A lysine, flanked by prolines and followed closely by an arginine, stands out from the loops that form this site on 2-C-methyl-D-erythritol 2,4-cyclodiphosphate synthase from Haemophilus ducreyi. The binder facing it is a helical miniprotein of 63 residues. Every structure and outcome described here comes from computation, and none from an experiment.

Target sequence: MIRIGHGFDVHAFGEKRPLIIGGVTIPYHTGFIAHSDGDVALHALTDALLGAAALGDIGKLFPDTDQQYKNIDSRKLLIEAYRQVQTKGYQISNIDITIIAQAPKMRPHIDNMRQLIANDLNCDIDQINIKATTTEKLGFTGRGEGIACEAVALLSKKTV

Starting binder sequence: DRAERLFREFRELFEEAIRNDDEDALFRALDTLFEIDDDDEYYEEYERLYRRLQREYFRFLNQ

Predicted structure:
Amino acid sequence: MIRIGHGFDVHAFGEKRPLIIGGVTIPYHTGFIAHSDGDVALHALTDALLGAAALGDIGKLFPDTDQQYKNIDSRKLLIEAYRQVQTKGYQISNIDITIIAQAPKMRPHIDNMRQLIANDLNCDIDQINIKATTTEKLGFTGRGEGIACEAVALLSKKTV
Amino acid sequence: DRAERLFREFRELFEEAIRNDDEDALFRALDTLFEIDDDDEYYEEYERLYRRLQREYFRFLNQ
Repeated sequence: MIRIGHGFDVHAFGEKRPLIIGGVTIPYHTGFIAHSDGDVALHALTDALLGAAALGDIGKLFPDTDQQYKNIDSRKLLIEAYRQVQTKGYQISNIDITIIAQAPKMRPHIDNMRQLIANDLNCDIDQINIKATTTEKLGFTGRGEGIACEAVALLSKKTV
Repeated sequence: DRAERLFREFRELFEEAIRNDDEDALFRALDTLFEIDDDDEYYEEYERLYRRLQREYFRFLNQ
């Protein structure tokens, strides 16, 4: 049995903190406005995993009204979400992530993001693809107001 | 050549950032590299310079 999930997340720039995407700290003059570390790629991926398992979304599992998640490392949210996915009897087949940003450039960081995610989910790096695109200076991403990210996750049943 | 001008501009800003401990100059140097990065002919030099900049960024971050 195969299940598909999709996640989408957007964060605006505006806080003086490190910019963290896909678990990687990226040189930039601003970070995201967010309650957690604002990792838009891991949030989208977390939603995709939860969606594929019919476990709701990141906000249901990790409410922003809960103080234990303030400034939390989004990799911890991802790991816990996947633990619940596995408890439901599923495992990752593959993941595809699209980062939508005018700046900064993602290309130098993509392989590190893939490795971090593969390690966090205990899967092969070949199961994790990440790509980046601009919107050709159109819209809020093109104006540099923030970054959007989409993720797709394919799950299969664990072999028993 | 446009790429040569941008690499020269990067070097001046990057050296200023290091010499003056100036994080804003570092980000201006980063913006200069951003203008080069679509050219596969220069990507190897771009990545080398970007990794140097990244190391300095982490130094500023840890101050």

At the start, the binder's second helix sets Phe27 against target Tyr28 and His29, Leu30 against target Pro27, and Phe34 against target Ala103 and Lys105. In the following loop, Asp38 forms a salt bridge with that lysine. The third helix runs from target Arg107, past Pro108 and His109, to Pro27, Thr25 and Pro18. Each step edits one binder residue and is compared with the baseline, the best design up to that point.

In the Phe34Asn variant, predicted recognition of the target is better. The phenylalanine on the second helix rests against target Ala103 and Lys105, whereas the asparagine only grazes Pro104 and Lys105. Less contact can evidently be an improvement, perhaps because a small polar amide suits this charged loop better than a bulky ring. The edit enters the baseline.

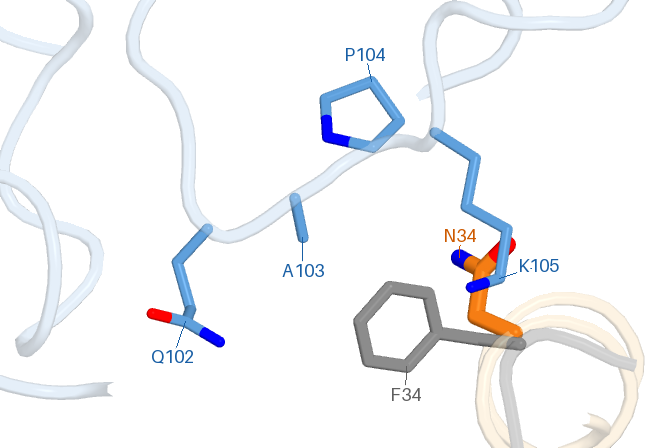
Phe34Asn beside target Ala103, Pro104 and Lys105, with the old side chain in gray, the new one in orange and the target's residues in blue. Throughout, dashed lines are the polar contacts of just the one model drawn; the text counts only contacts that most of the models share.

Carrying Asp40Glu, the binder is expected to attach with about equal firmness. Either acid, early in the third helix, forms a salt bridge with target Arg107, so the extra methylene seems easy to accommodate. Nearby, binder Ile36 gains a backbone hydrogen bond to target Lys105, while binder Asp38 loses its contact with that lysine and its backbone hydrogen bond to Arg107. Asp40 stays.

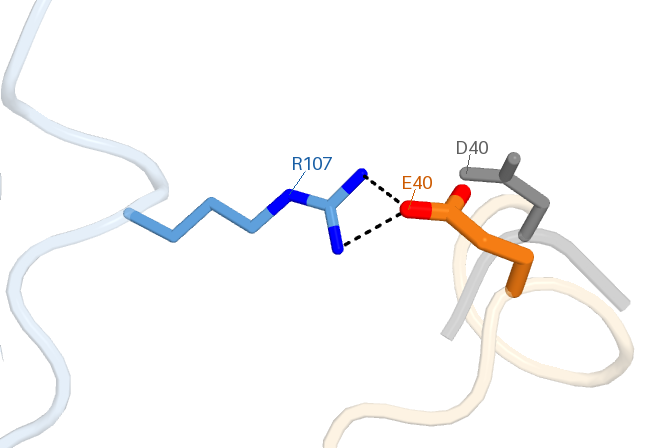
Asp40Glu with target Arg107.

The Asp38Ile substitution is roughly neutral for predicted affinity. In the baseline, this loop aspartate lies against target Lys105 and hydrogen-bonds through its backbone to Arg107. Isoleucine keeps the first contact and drops the second, while the backbones of binder Asn34 and Ile36 gain hydrogen bonds to Lys105. An acid appears dispensable here, but the baseline is unchanged.

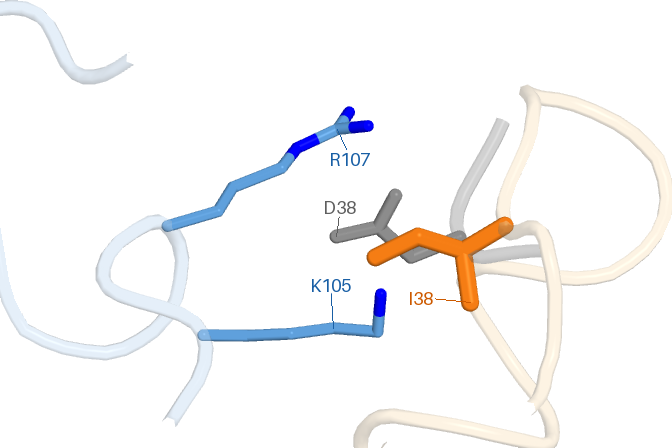
Asp38Ile with target Lys105 and Arg107.

For Tyr46Arg, the computed call is far worse. The tyrosine on the third helix leans on target Lys105, and arginine puts a positive charge close to the lysine's own. The binder shifts, Asp38 loses its contacts with target Lys105 and Arg107, and Asp40 loses its salt bridge. Repulsion is the likely cause, compounded by removal of the ring, and the edit is dropped.

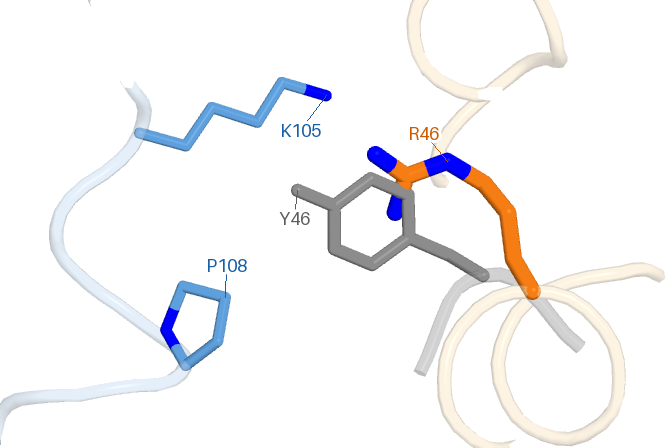
Tyr46Arg with target Lys105 and Pro108.

Versus the baseline, Asn34Tyr is predicted to bind worse. Where asparagine makes glancing contact, tyrosine presses against target Pro104 and Lys105 and hydrogen-bonds to the lysine's backbone. Binder Asp38 trades its packing against Lys105 for a salt bridge, and binder Tyr46 loses touch with that lysine. Both aromatic residues now trail asparagine here, which suggests that a large ring interferes with how the target loop settles. Asn34 remains.

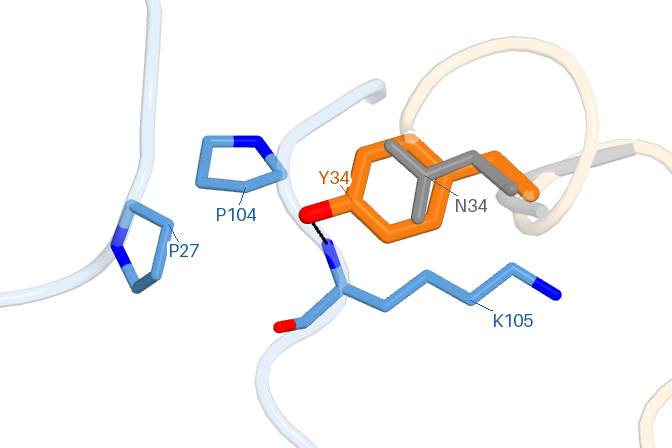
Asn34Tyr with target Pro27, Pro104 and Lys105.

With Phe27Arg, modelled recognition of the target is far poorer. The binder's phenylalanine lies against target Tyr28 and His29, and with arginine the binder has no reliable placement at all. A flexible, charged side chain is probably a poor substitute for a flat, nonpolar face between two target rings. The phenylalanine is kept.

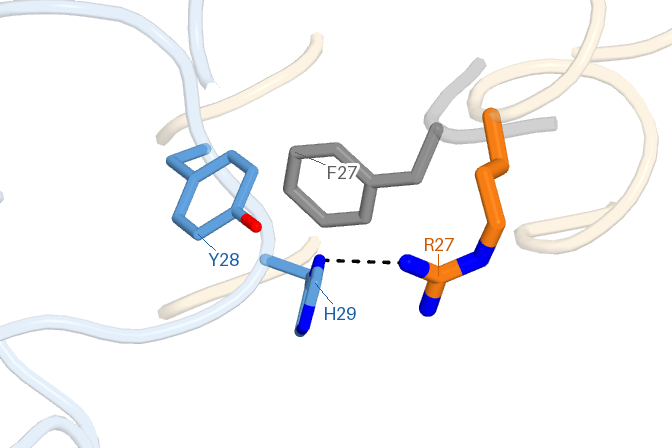
Phe27Arg with target Tyr28 and His29.

Carrying Phe27His, the binder is predicted to attach less firmly. Histidine keeps the contact with target His29 but loses Tyr28. Binder Asn34 gains contact with target Pro104 and a hydrogen bond to the Lys105 backbone, and binder Asp38 settles against Arg107, yet these do not make up the difference. The smaller, more polar ring seems to do only part of phenylalanine's job, and it is not adopted.

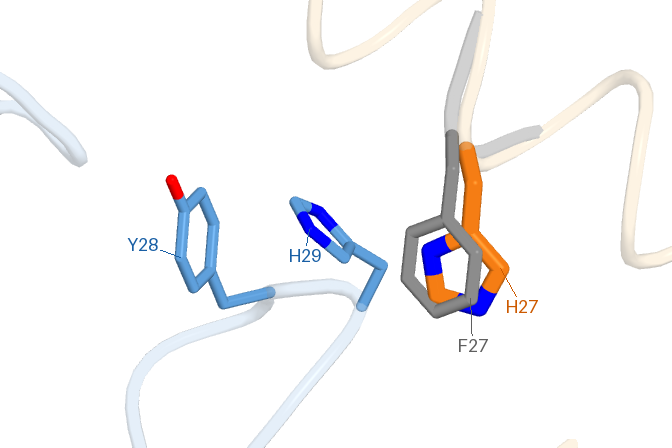
Phe27His with target Tyr28 and His29.

The Tyr50Ala substitution sharply reduces predicted affinity. From the middle of the third helix, the tyrosine touches target Pro27, Pro108 and His109 and hydrogen-bonds to the histidine, thereby linking two separate loops. With alanine, no dependable binding arrangement emerges, presumably because a methyl group cannot span that space. Tyr50 stays.

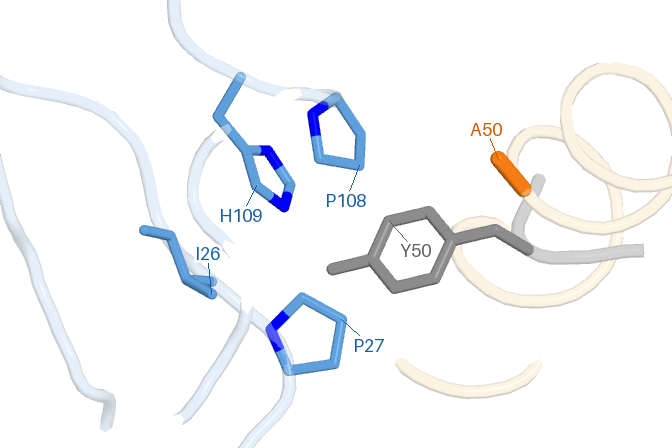
Tyr50Ala with target Ile26, Pro27, Pro108 and His109, the variant laid onto the earlier design's pose.

For Phe27Gln, the prediction is far worse. The ring that meets target Tyr28 and His29 gives way to an amide, and the binder's position becomes uncertain. Glutamine is neutral, so the earlier trouble with arginine is unlikely to be a matter of charge alone. The baseline holds.

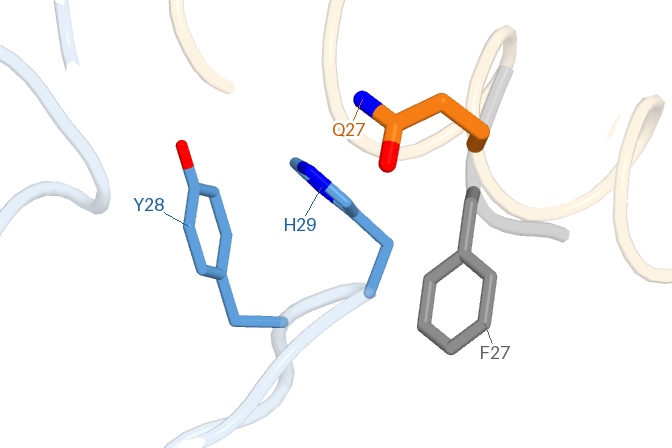
Phe27Gln with target Tyr28 and His29.

Against the baseline, Tyr50Asn is expected to bind far worse. Asparagine retains contact with target Pro108 but reaches neither Pro27 nor His109. Binder Gln54 picks up contact with the histidine, but the binder also loses the Arg51 hydrogen bond to the Pro108 backbone, the Asp40 salt bridge and the Asp38 contact with Lys105. As with alanine, the missing ring and reach seem to unsettle the wider interface, so the edit is discarded.

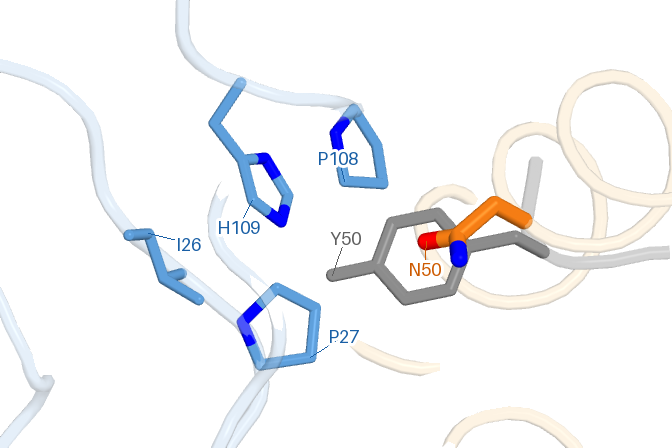
Tyr50Asn with target Ile26, Pro27, Pro108 and His109.

In the Asn34Gln variant, predicted recognition is essentially intact. The longer amide makes fuller contact with target Pro104 and Lys105 and hydrogen-bonds with the lysine, including its backbone. Binder Ile36 gains a backbone hydrogen bond to Lys105, while binder Tyr46 loses contact with it. Tyrosine at position 34 also displaces that contact, so its loss alone cannot explain tyrosine's decline. The position seems to prefer amides to rings, and Asn34 is retained.

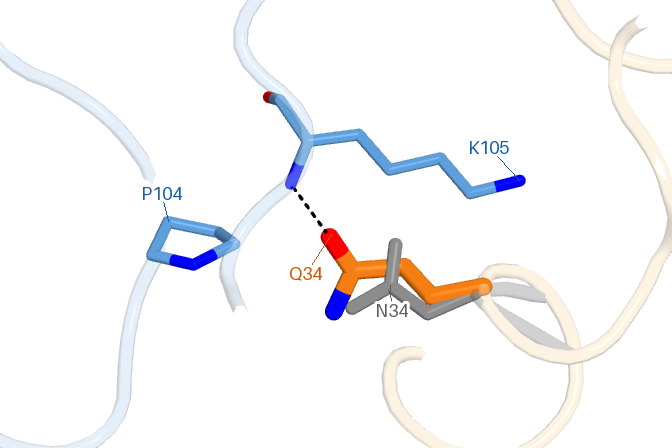
Asn34Gln with target Pro104 and Lys105.

With Glu44Asp, the binder should attach about as firmly, according to the prediction. Neither acid at this third-helix position makes a lasting contact with the target. Shortening the side chain while keeping its charge gives the interface little to respond to, and the baseline keeps Glu44.

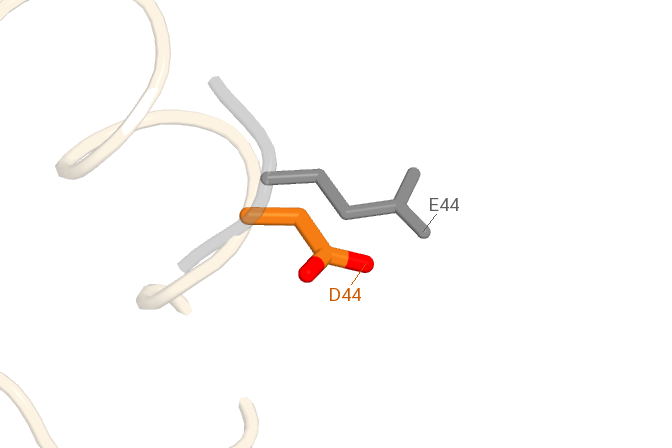
Glu44Asp, with no target residue close enough to be drawn.

The Phe58His substitution lowers computed affinity. Both rings, late in the third helix, touch target Thr25, but with histidine, binder Leu61 loses contact with target Pro18. New bonds to Lys105 from binder Ile36 and Asp38 do not compensate. A more hydrophobic ring may hold this end of the helix down better, and Phe58 stays.

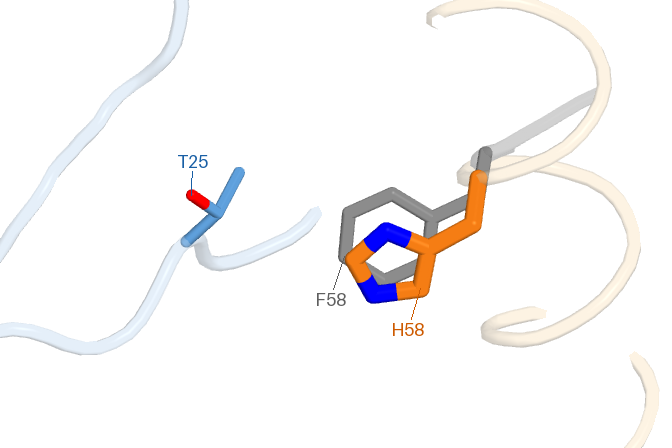
Phe58His with target Thr25.

For Phe27Ser, the modelled call is far worse. Serine is much too short to replace the ring against target Tyr28 and His29, and the binder finds no convincing position. Of the replacements tried here, only histidine preserves a defined complex, which points to aromatic packing as the requirement. Phe27 is kept.

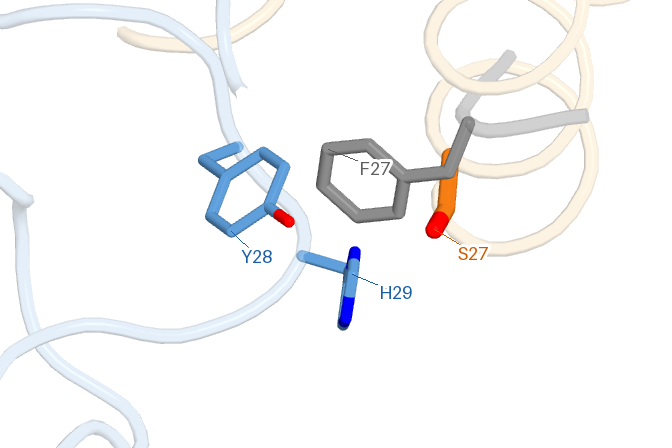
Phe27Ser with target Tyr28 and His29.

Compared with the baseline, Phe58Ala is predicted to bind worse. Alanine gives up the contact with target Thr25, and a new backbone hydrogen bond from binder Ile36 to Lys105 does not rescue it. Read alongside histidine, this suggests that the position benefits from a large nonpolar surface. The edit is set aside.

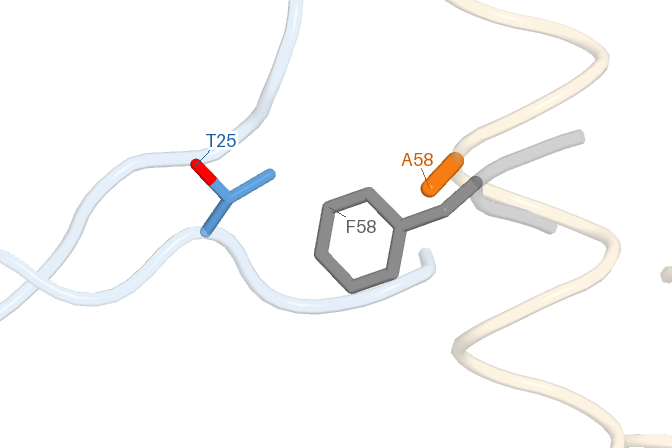
Phe58Ala with target Thr25.

In the Gln54Glu variant, computed recognition of the target is better. Both side chains lie against target Pro27 from the third helix, and binder Asn34 gains contact with Pro104 and a hydrogen bond to the Lys105 backbone. The contacts do not fully explain the result, since the same Asn34 gains accompany Phe27His. Negative charge may complement the site's basic residues, although no new salt bridge appears. Glu54 joins Asn34 in the baseline.

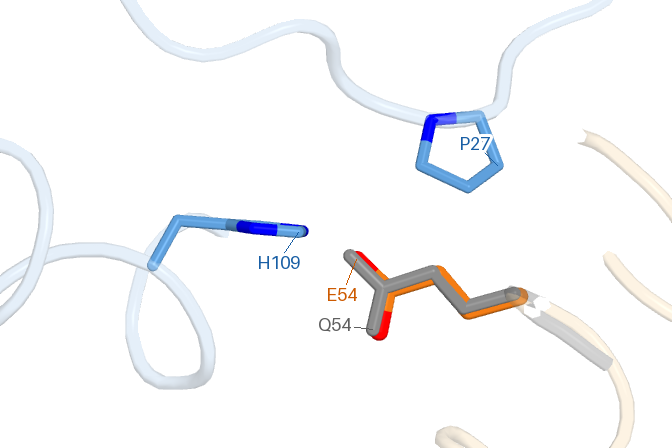
Gln54Glu with target Pro27 and His109.

Carrying Tyr46Phe, the binder is expected to attach more firmly. The ring still rests on target Lys105 without its hydroxyl, and the only other change is that binder Tyr50 loses contact with target Pro27. The contacts offer no clear reason for the gain. One possibility, consistent with the arginine result, is that a wholly nonpolar ring best suits the lysine's hydrocarbon stem. The edit is carried forward.

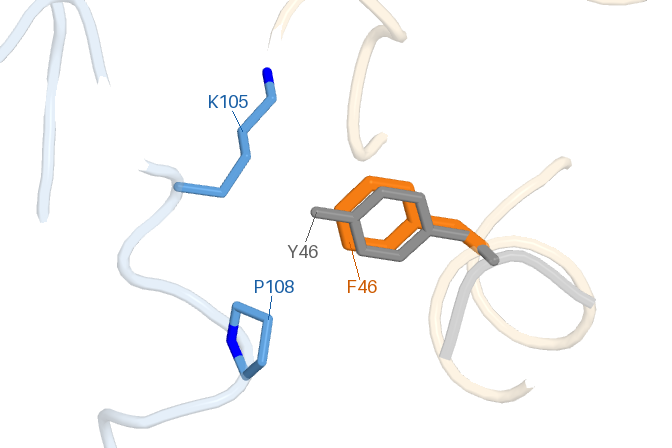
Tyr46Phe with target Lys105 and Pro108.

The best design overall is Phe34Asn + Gln54Glu + Tyr46Phe. It is predicted to bind far better than the starting design, and its interface is modelled with confidence.

Final binder sequence: DRAERLFREFRELFEEAIRNDDEDALFRALDTLNEIDDDDEYYEEFERLYRRLEREYFRFLNQ

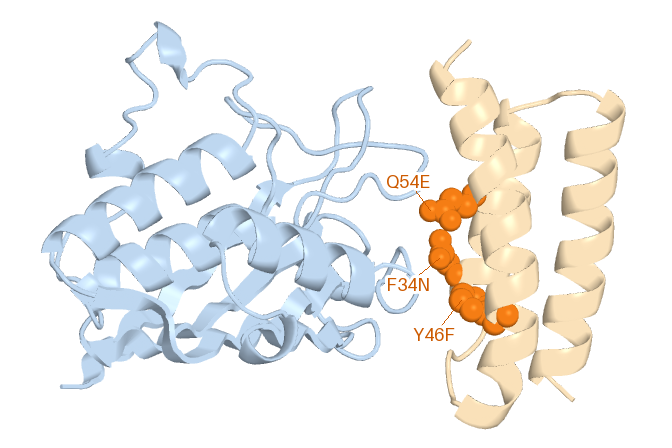
The whole final complex, with the target in pale blue, the binder in pale orange and the side chains that differ from the start as orange spheres.

For this target, the predictions favor a binder anchored by aromatic residues: phenylalanine at position 27 against target Tyr28 and His29, and tyrosine at 50 against Pro108, with a hydrogen bond to His109. Phenylalanine is also preferred at 46, on target Lys105, and at 58, on Thr25. Around these rings, the models favor an amide at 34 and glutamate at 54. They tolerate either acid at 40, facing target Arg107, and either aspartate or isoleucine at 38. Binder Leu30, Ile36, Tyr43, Arg51, Tyr57 and Leu61 also make contact, but their preferences are untested. The predictions argue against positive charge at 46 beside Lys105, a bulky ring at 34, and small or more polar replacements for the rings at 27, 50 and 58.